Changing a nanobody against a NIPSNAP family protein

The target, a NIPSNAP family protein from Bacillaceae (possibly one domain of it): MIYELREYVASEDKVEALHKRFKDSTLPIFEKHHIVVKGFWTDHQNPGKLVYLCQFNSIEEQKAAWRSFGSDPEWIKIKQVSEANGSLVTSMTSTLLDPVDYTPQP

The starting nanobody, numbered sequentially along the chain: QVKLEESGGGLVQAGGSLRLSCAASGRTSRIKDVGWFRQTPGKERELVAAISWKRPWTHYADSVKGRFTISRDNAKSTVYLQMNSLKPEDTAVYYCAAIRFDDQFDYWGPGTQVTVSS

A model of the two together, with the target as the first chain:
Amino acid sequence: MIYELREYVASEDKVEALHKRFKDSTLPIFEKHHIVVKGFWTDHQNPGKLVYLCQFNSIEEQKAAWRSFGSDPEWIKIKQVSEANGSLVTSMTSTLLDPVDYTPQP
Amino acid sequence: QVKLEESGGGLVQAGGSLRLSCAASGRTSRIKDVGWFRQTPGKERELVAAISWKRPWTHYADSVKGRFTISRDNAKSTVYLQMNSLKPEDTAVYYCAAIRFDDQFDYWGPGTQVTVSS
């Protein structure tokens, strides 16, 4: 079991559009590609930064899932349409995380 | 900010070969990966092959494994697709596409036609 923390910085004036795309399109398509999201947040002091945590069975499955998602024709079309007037994201960071045994259970 | 332009398409007989080129210009230092897609009329684009700019990593669709080879020349900011043993079903418009920093294709070329005659 491995986790991935992704942090997206939205383009200027694109924060609402980025969140809408995630809600309406990105999350449903993540399910098709086995990208399990454990949570979404914004940075309290930088609300243009969207943070989310993914879960995968392995590093190999993490790589395969993102390739499958990125080459999905449905996603490609949605990305092109939503970004016709410029990218919604200016930068992204990814951190791969190993779980520890003391995490409180919900 | 990144411009992609394909070349090398054309008409070829079945069993023949073509080499496609994808020249990148602009802010090419931001390119992470490059892929080749193809599309026939009325169908969705499909990923044919992909290569990383920085790592020795490639990917091929099952339909082209053993026949197509993707390669790169970073000094020329160019990616190549060598297509051997071409079949009529390889007929399509071929598009070059690039990933900026996530696993999503941000930049697309206008495409080049490949026609394989029987």
């Amino acid at each position: 079991m491995i986790y991935e923390l992704r942090e997206y910085v939205a383009s200027e004036d694109k924060v609402e559009a980025l969140h809408k795309r995630f809600k309406d399109s990105t999350l449903p398509i993540f399910e098709k590609h086995h990208i399990v999201v454990k949570g979404f947040w914004t940075d309290h002091q930088n609300p243009g930064k969207l943070v989310y945590l993914c879960q995968f069975n392995s590093i190999e499955e993490q790589k395969a899932a993102w390739r499958s998602f990125g080459s999905d024709p449905e996603w490609i079309k949605i990305k092109q349409v939503s970004e016709a007037n410029g990218s919604l994201v200016t930068s992204m960071t990814s951190t791969l995380l190993d779980p520890v045994d003391y995490t409180p259970q919900p | 900010q990144v411009k992609l332009e394909e070349s090398g398409g054309g008409l070829v007989q079945a069993g023949g070969s073509l080499r496609l080129s994808c020249a990148a210009s602009g802010r090419t230092s931001r390119i992470k990966d490059v892929g080749w897609f193809r599309q026939t009329p009325g169908k969705e684009r499909e990923l044919v092959a992909a290569i990383s700019w920085k790592r020795p990593w490639t990917h091929y669709a099952d339909s082209v494994k053993g026949r197509f080879t993707i390669s790169r020349d970073n000094a020329k900011s160019t990616v190549y697709l060598q297509m051997n043993s071409l079949k009529p079903e390889d007929t399509a418009v071929y598009y070059c596409a690039a990933i900026r920093f996530d696993d999503q294709f941000d930049y697309w070329g206008p495409g080049t036609q490949v026609t394989v005659s029987s």

All structures and effects on binding described here were computed, and none was measured.

The first mutant was D106A. In the binder's CDR3, D106 formed a salt bridge with target K79 while lying close to the like-charged E83. The mutant was far less likely to bind, by the model, and could not be placed reliably on the target. The attraction to the lysine probably outweighed any repulsion from the glutamate.

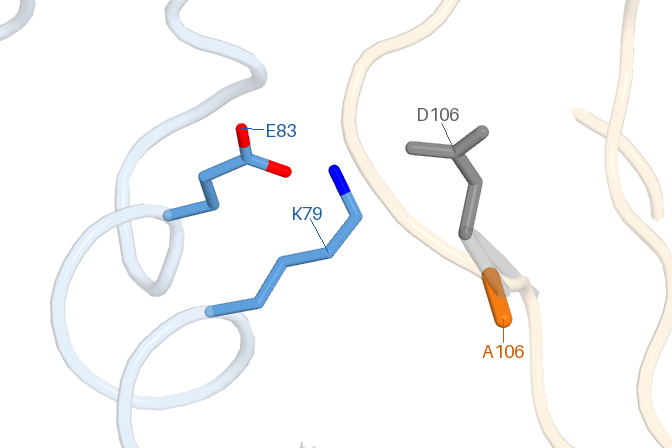
D106A laid onto the earlier design's pose near target K79 and E83, with the old side chain gray, the new one orange and target residues blue. The close-ups each come from a single predicted structure, whose polar contacts are dashed; the text goes by what most predictions agree on, which may be fewer bonds.

Next came R100V+Q104F+F105W, all in CDR3. R100 hydrogen-bonded to S87 and the V89 backbone in a target loop. Q104 lay against the target's helical F69, W75 and K79, hydrogen-bonding to W75, and F105 rested on target G70. Predicted affinity was lower. V100 made no lasting contact, F104 reached target W66 and G70 but lacked the hydrogen bond, and W105 only grazed G70 and K79. The binder also lost the salt bridge from E44 to target K77 and the contact of F101 with target M92. Lost polar pairing may have mattered, though no single change could be blamed.

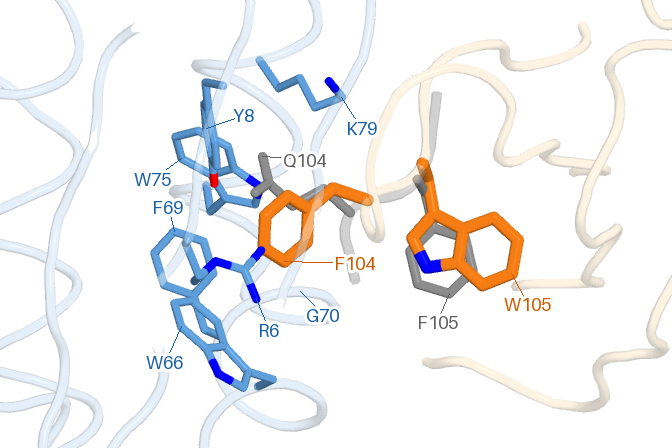
Q104F and F105W with target W66, F69, G70, W75 and K79.

R100Y alone replaced the arginine that bonded to target S87 and V89. This mutant was expected to be a weaker binder. The tyrosine, like the valine before it, found no stable partner, suggesting that the loop's oxygens were best reached by a long, flexible hydrogen-bond donor.

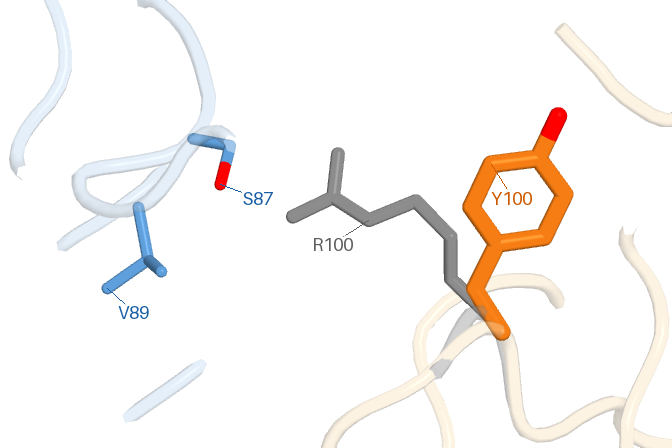
R100Y beside target S87 and V89.

Q104F was then tested by itself, at the glutamine that contacted target F69, W75 and K79. It was inferior by the score. The phenylalanine touched the same residues but could not hydrogen-bond to W75, and the binder's E44 salt bridge and R100 hydrogen bonds also disappeared. A rigid ring here may have shifted the binder enough to disturb distant contacts.

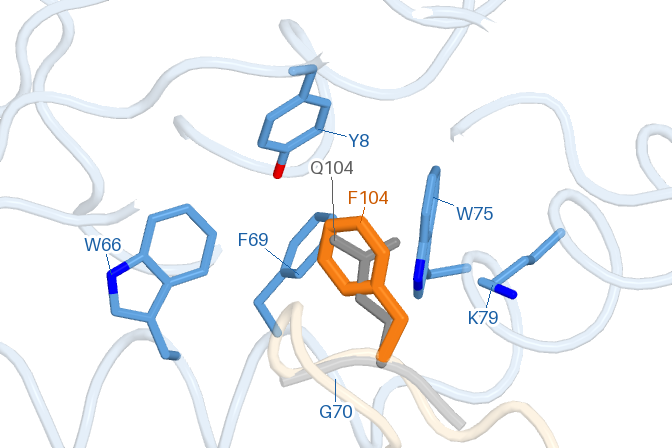
Q104F among target F69, W75 and K79.

D102Q+D103F+D106N replaced three CDR3 aspartates. D102 brushed target R6, Y8 and M92, D103 formed a salt bridge with the strand residue R6 and lay against W66, and D106 paired with K79. Predicted affinity fell sharply, and no dependable pose emerged. Removing the charged partners of both R6 and K79 was a plausible cause, although the individual contributions could not be separated.

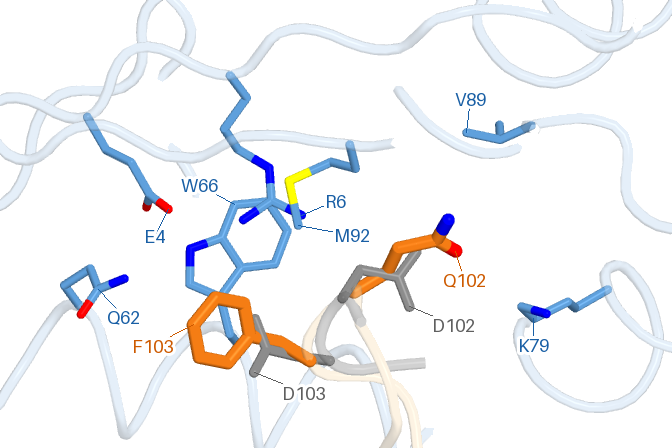
D103F and D102Q near target R6, W66, K79 and M92.

D103R reversed the charge of the residue that paired with target R6 and touched W66. The change was expected to reduce affinity greatly. The model found no convincing arrangement, presumably because a salt bridge had been exchanged for two arginines facing each other.

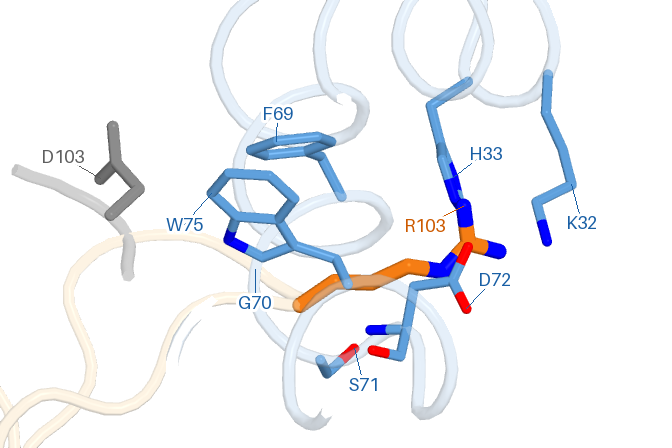
D103R laid onto the earlier design's pose, with target F69, G70, S71 and W75 among the residues drawn.

F105Y added a hydroxyl to the binder ring resting on target G70. The mutant was superior by the score and became the current lead. The tyrosine rested on G70 just as the phenylalanine had, so the contacts did not explain the gain.

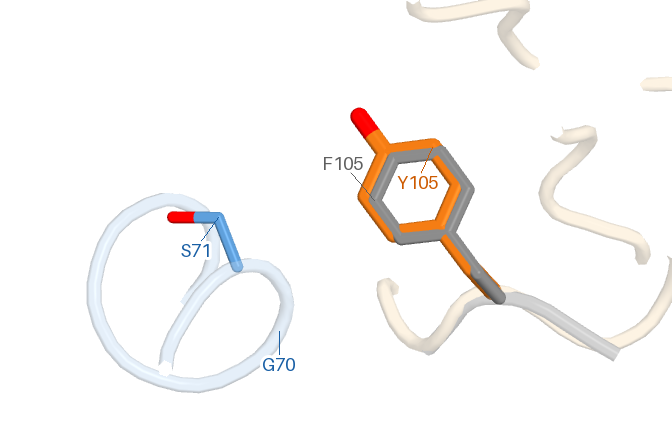
F105Y next to target G70 and S71.

Y105S put a small polar side chain in place of that tyrosine over target G70. The result was expected to be a much weaker binder than the current lead, and its pose was uncertain. A hydroxyl without the ring was apparently not enough. Glycine leaves a helix's backbone exposed, and a flat ring can cover such a patch where serine cannot.

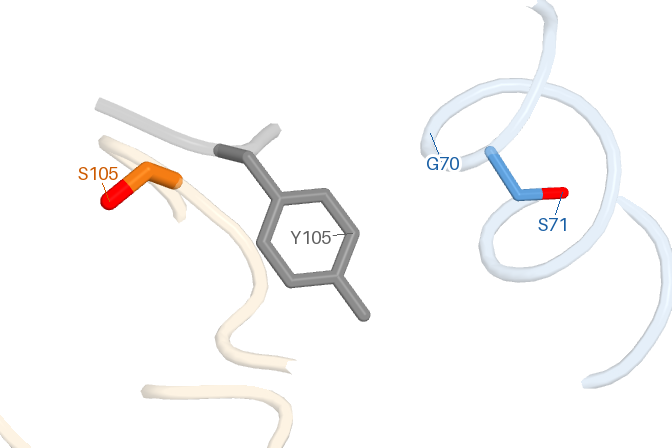
Y105S with target G70 and S71.

Q104Y returned to the binder glutamine that lay against target F69, W75 and K79 and hydrogen-bonded to W75. Predicted affinity was far lower. The tyrosine still touched W75 and K79, but the F69 contact and the hydrogen bond were gone, as was the bond from binder R100 to the target's V89 backbone. Together with Q104F, this suggested that the site accommodated aromatic bulk poorly.

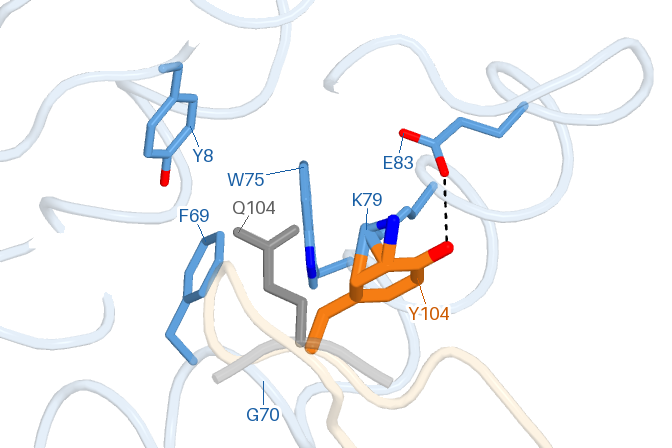
Q104Y near target F69, W75 and K79.

Y105A trimmed the side chain covering target G70 to a methyl group. By the model, this mutant was much less likely to bind, and it had no reliable pose. Alanine fared as serine had, which pointed to loss of the ring rather than polarity as the problem. Size alone was probably not the answer either, since tryptophan had made only glancing contact in the earlier combination.

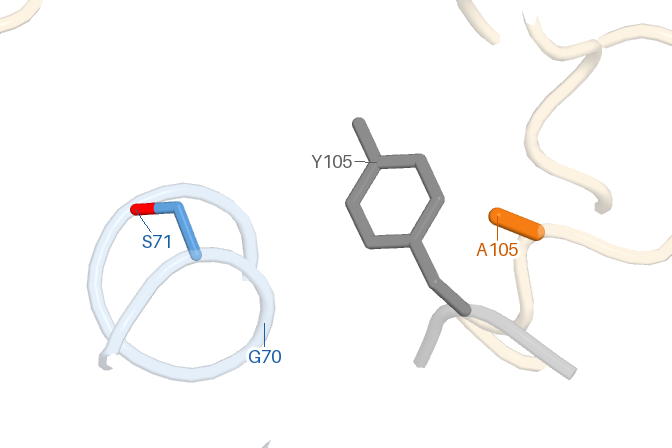
Y105A beside target G70 and S71.

W57Q moved to CDR2, where the tryptophan lay against R67 on a target helix. The change was expected to enhance affinity, and it joined F105Y in the current lead. The glutamine gave up R67 and only skimmed target K63, while binder R55 was no longer close to that lysine. Relief of the repulsion between those positive charges may have been worth more than the tryptophan's packing.

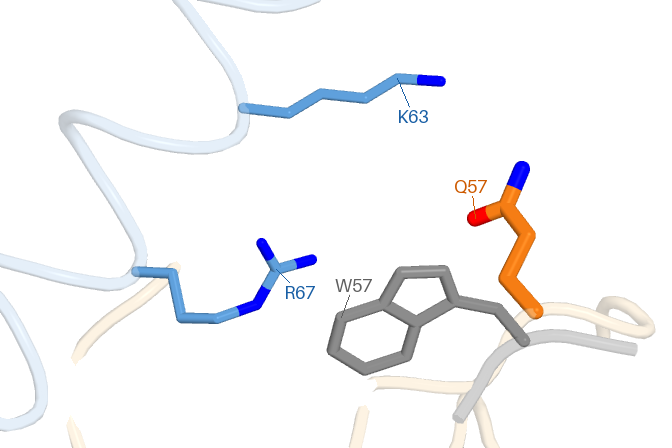
W57Q with target K63 and R67.

R30S+H59Y+Q104T spanned all three CDRs. R30 lightly touched target T90, H59 lay against R67, and Q104 contacted F69, W75 and K79. Predicted affinity was about the same, and the current lead was kept. S30 had no persistent contact, Y59 stayed on R67, and T104 hydrogen-bonded to W75 while touching I76 and K79. Binder D102 gained a salt bridge with target K79, and Y105 gained a backbone hydrogen bond to G70 and contact with S71. Against that, the R100 hydrogen bonds were lost, and framework F37 left target I76. The gains and losses may simply have cancelled.

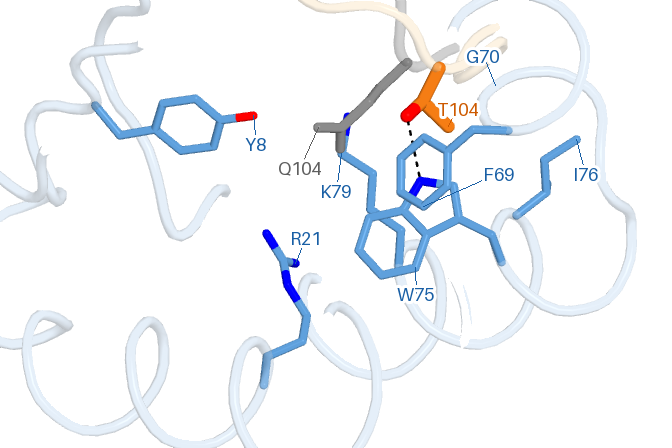
Q104T among target F69, W75, I76 and K79.

Q57W+R100H+D106M restored the CDR2 tryptophan in place of the glutamine skimming target K63, and replaced the binder's partners for the S87 and V89 loop and for K79. This mutant was far inferior by the score, with no trustworthy pose. Each position had already fared worse with a residue other than the current lead's, so all three changes may have contributed.

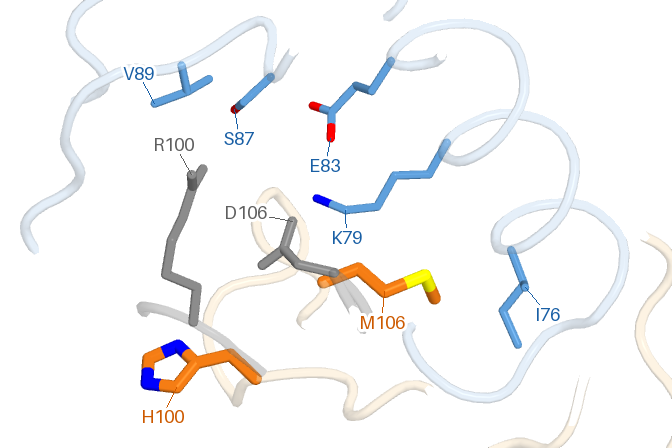
D106M and R100H near target K79, E83, S87 and V89.

H59Y was then made alone, at the CDR2 histidine lying against target R67. It was expected to leave affinity essentially unchanged and was not retained. The tyrosine made the same contact, and either flat ring seemed able to lie along the arginine.

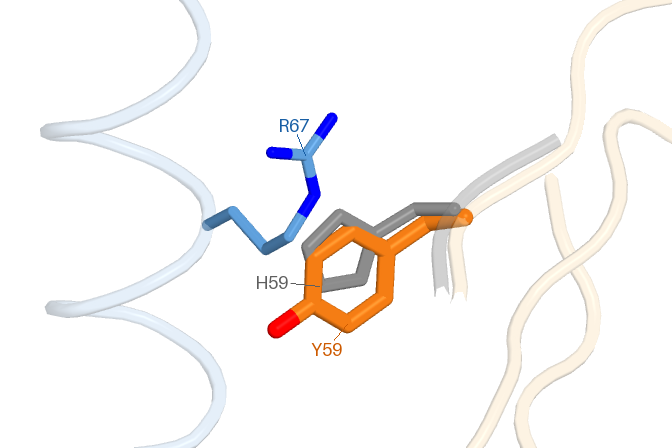
H59Y against target R67.

D102E lengthened a CDR3 aspartate that, in the current lead, rested on target M92. The mutant was expected to be a weaker binder. E102 gained a backbone hydrogen bond to target R6, a salt bridge with K79 and contact with V89, and binder Q104 now hydrogen-bonded to K79. However, E102 had left M92 and came close to target E83. That repulsion, beside a lysine already paired with binder D106, may have outweighed the new contacts.

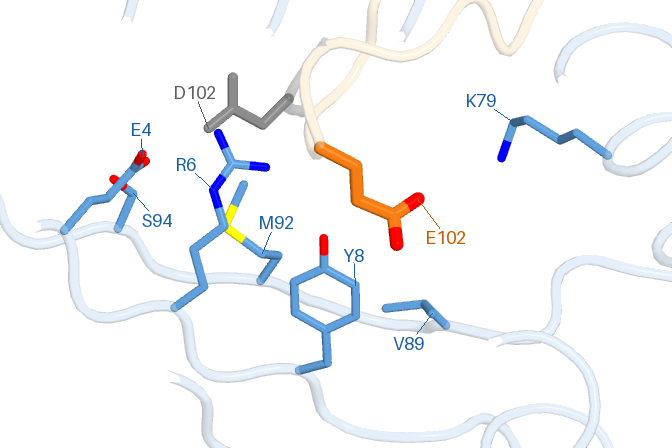
D102E with target R6, K79, V89 and M92.

In D33T+H59Y+Q104T, the CDR1 aspartate had no regular contact with the target, H59 lay against R67, and Q104 touched F69, W75 and K79. Predicted affinity was higher, and this mutant became the current lead. T33 still made no lasting contact, Y59 remained on R67, and T104 kept the glutamine's neighbors while hydrogen-bonding to K79. H59Y had been neutral alone, and H59Y+Q104T had been neutral alongside R30S, this time with the R100 hydrogen bonds preserved being one difference. An indirect effect of D33T was possible, but the gain could be assigned only to the combination.

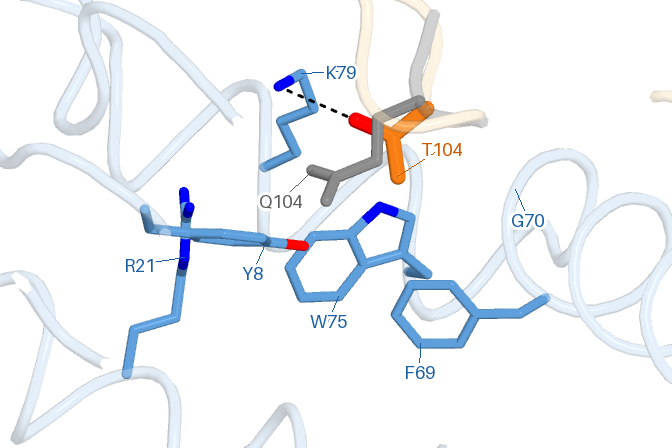
Q104T near target F69, W75 and K79.

The best design overall carried D33T+W57Q+H59Y+Q104T+F105Y. It had a confidently modelled interface and was expected to be a much stronger binder than the start.

Its sequence: QVKLEESGGGLVQAGGSLRLSCAASGRTSRIKTVGWFRQTPGKERELVAAISWKRPQTYYADSVKGRFTISRDNAKSTVYLQMNSLKPEDTAVYYCAAIRFDDTYDYWGPGTQVTVSS

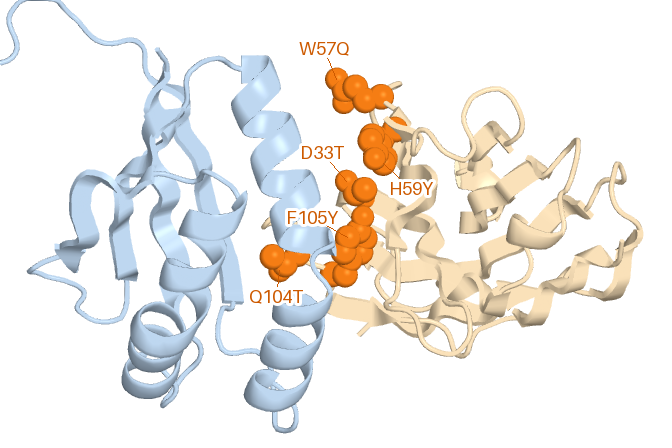
The final complex, with the target pale blue, the binder pale orange and the side chains that differ from the start as orange spheres.

The predictions favored an interface carried mainly by CDR3, with aspartates at binder positions 103 and 106 to pair with target R6 and K79, and arginine at 100 to hydrogen-bond to the S87 and V89 loop. They favored an aromatic ring at 105 over target G70, preferably tyrosine, and a modest polar residue, glutamine or threonine, at 104 among F69, W75 and K79. In CDR2, glutamine was preferred to tryptophan at 57, and either histidine or tyrosine at 59 suited target R67. Binder F101 lay along target V89 to M92, and framework F37, E44, L47 and W108 met the helical surface, though none of these was varied. The changes to avoid, by the model, were removing or reversing the paired negative charges, replacing R100, putting a ring at 104 or a small residue at 105, and extending the acid at 102 toward target E83.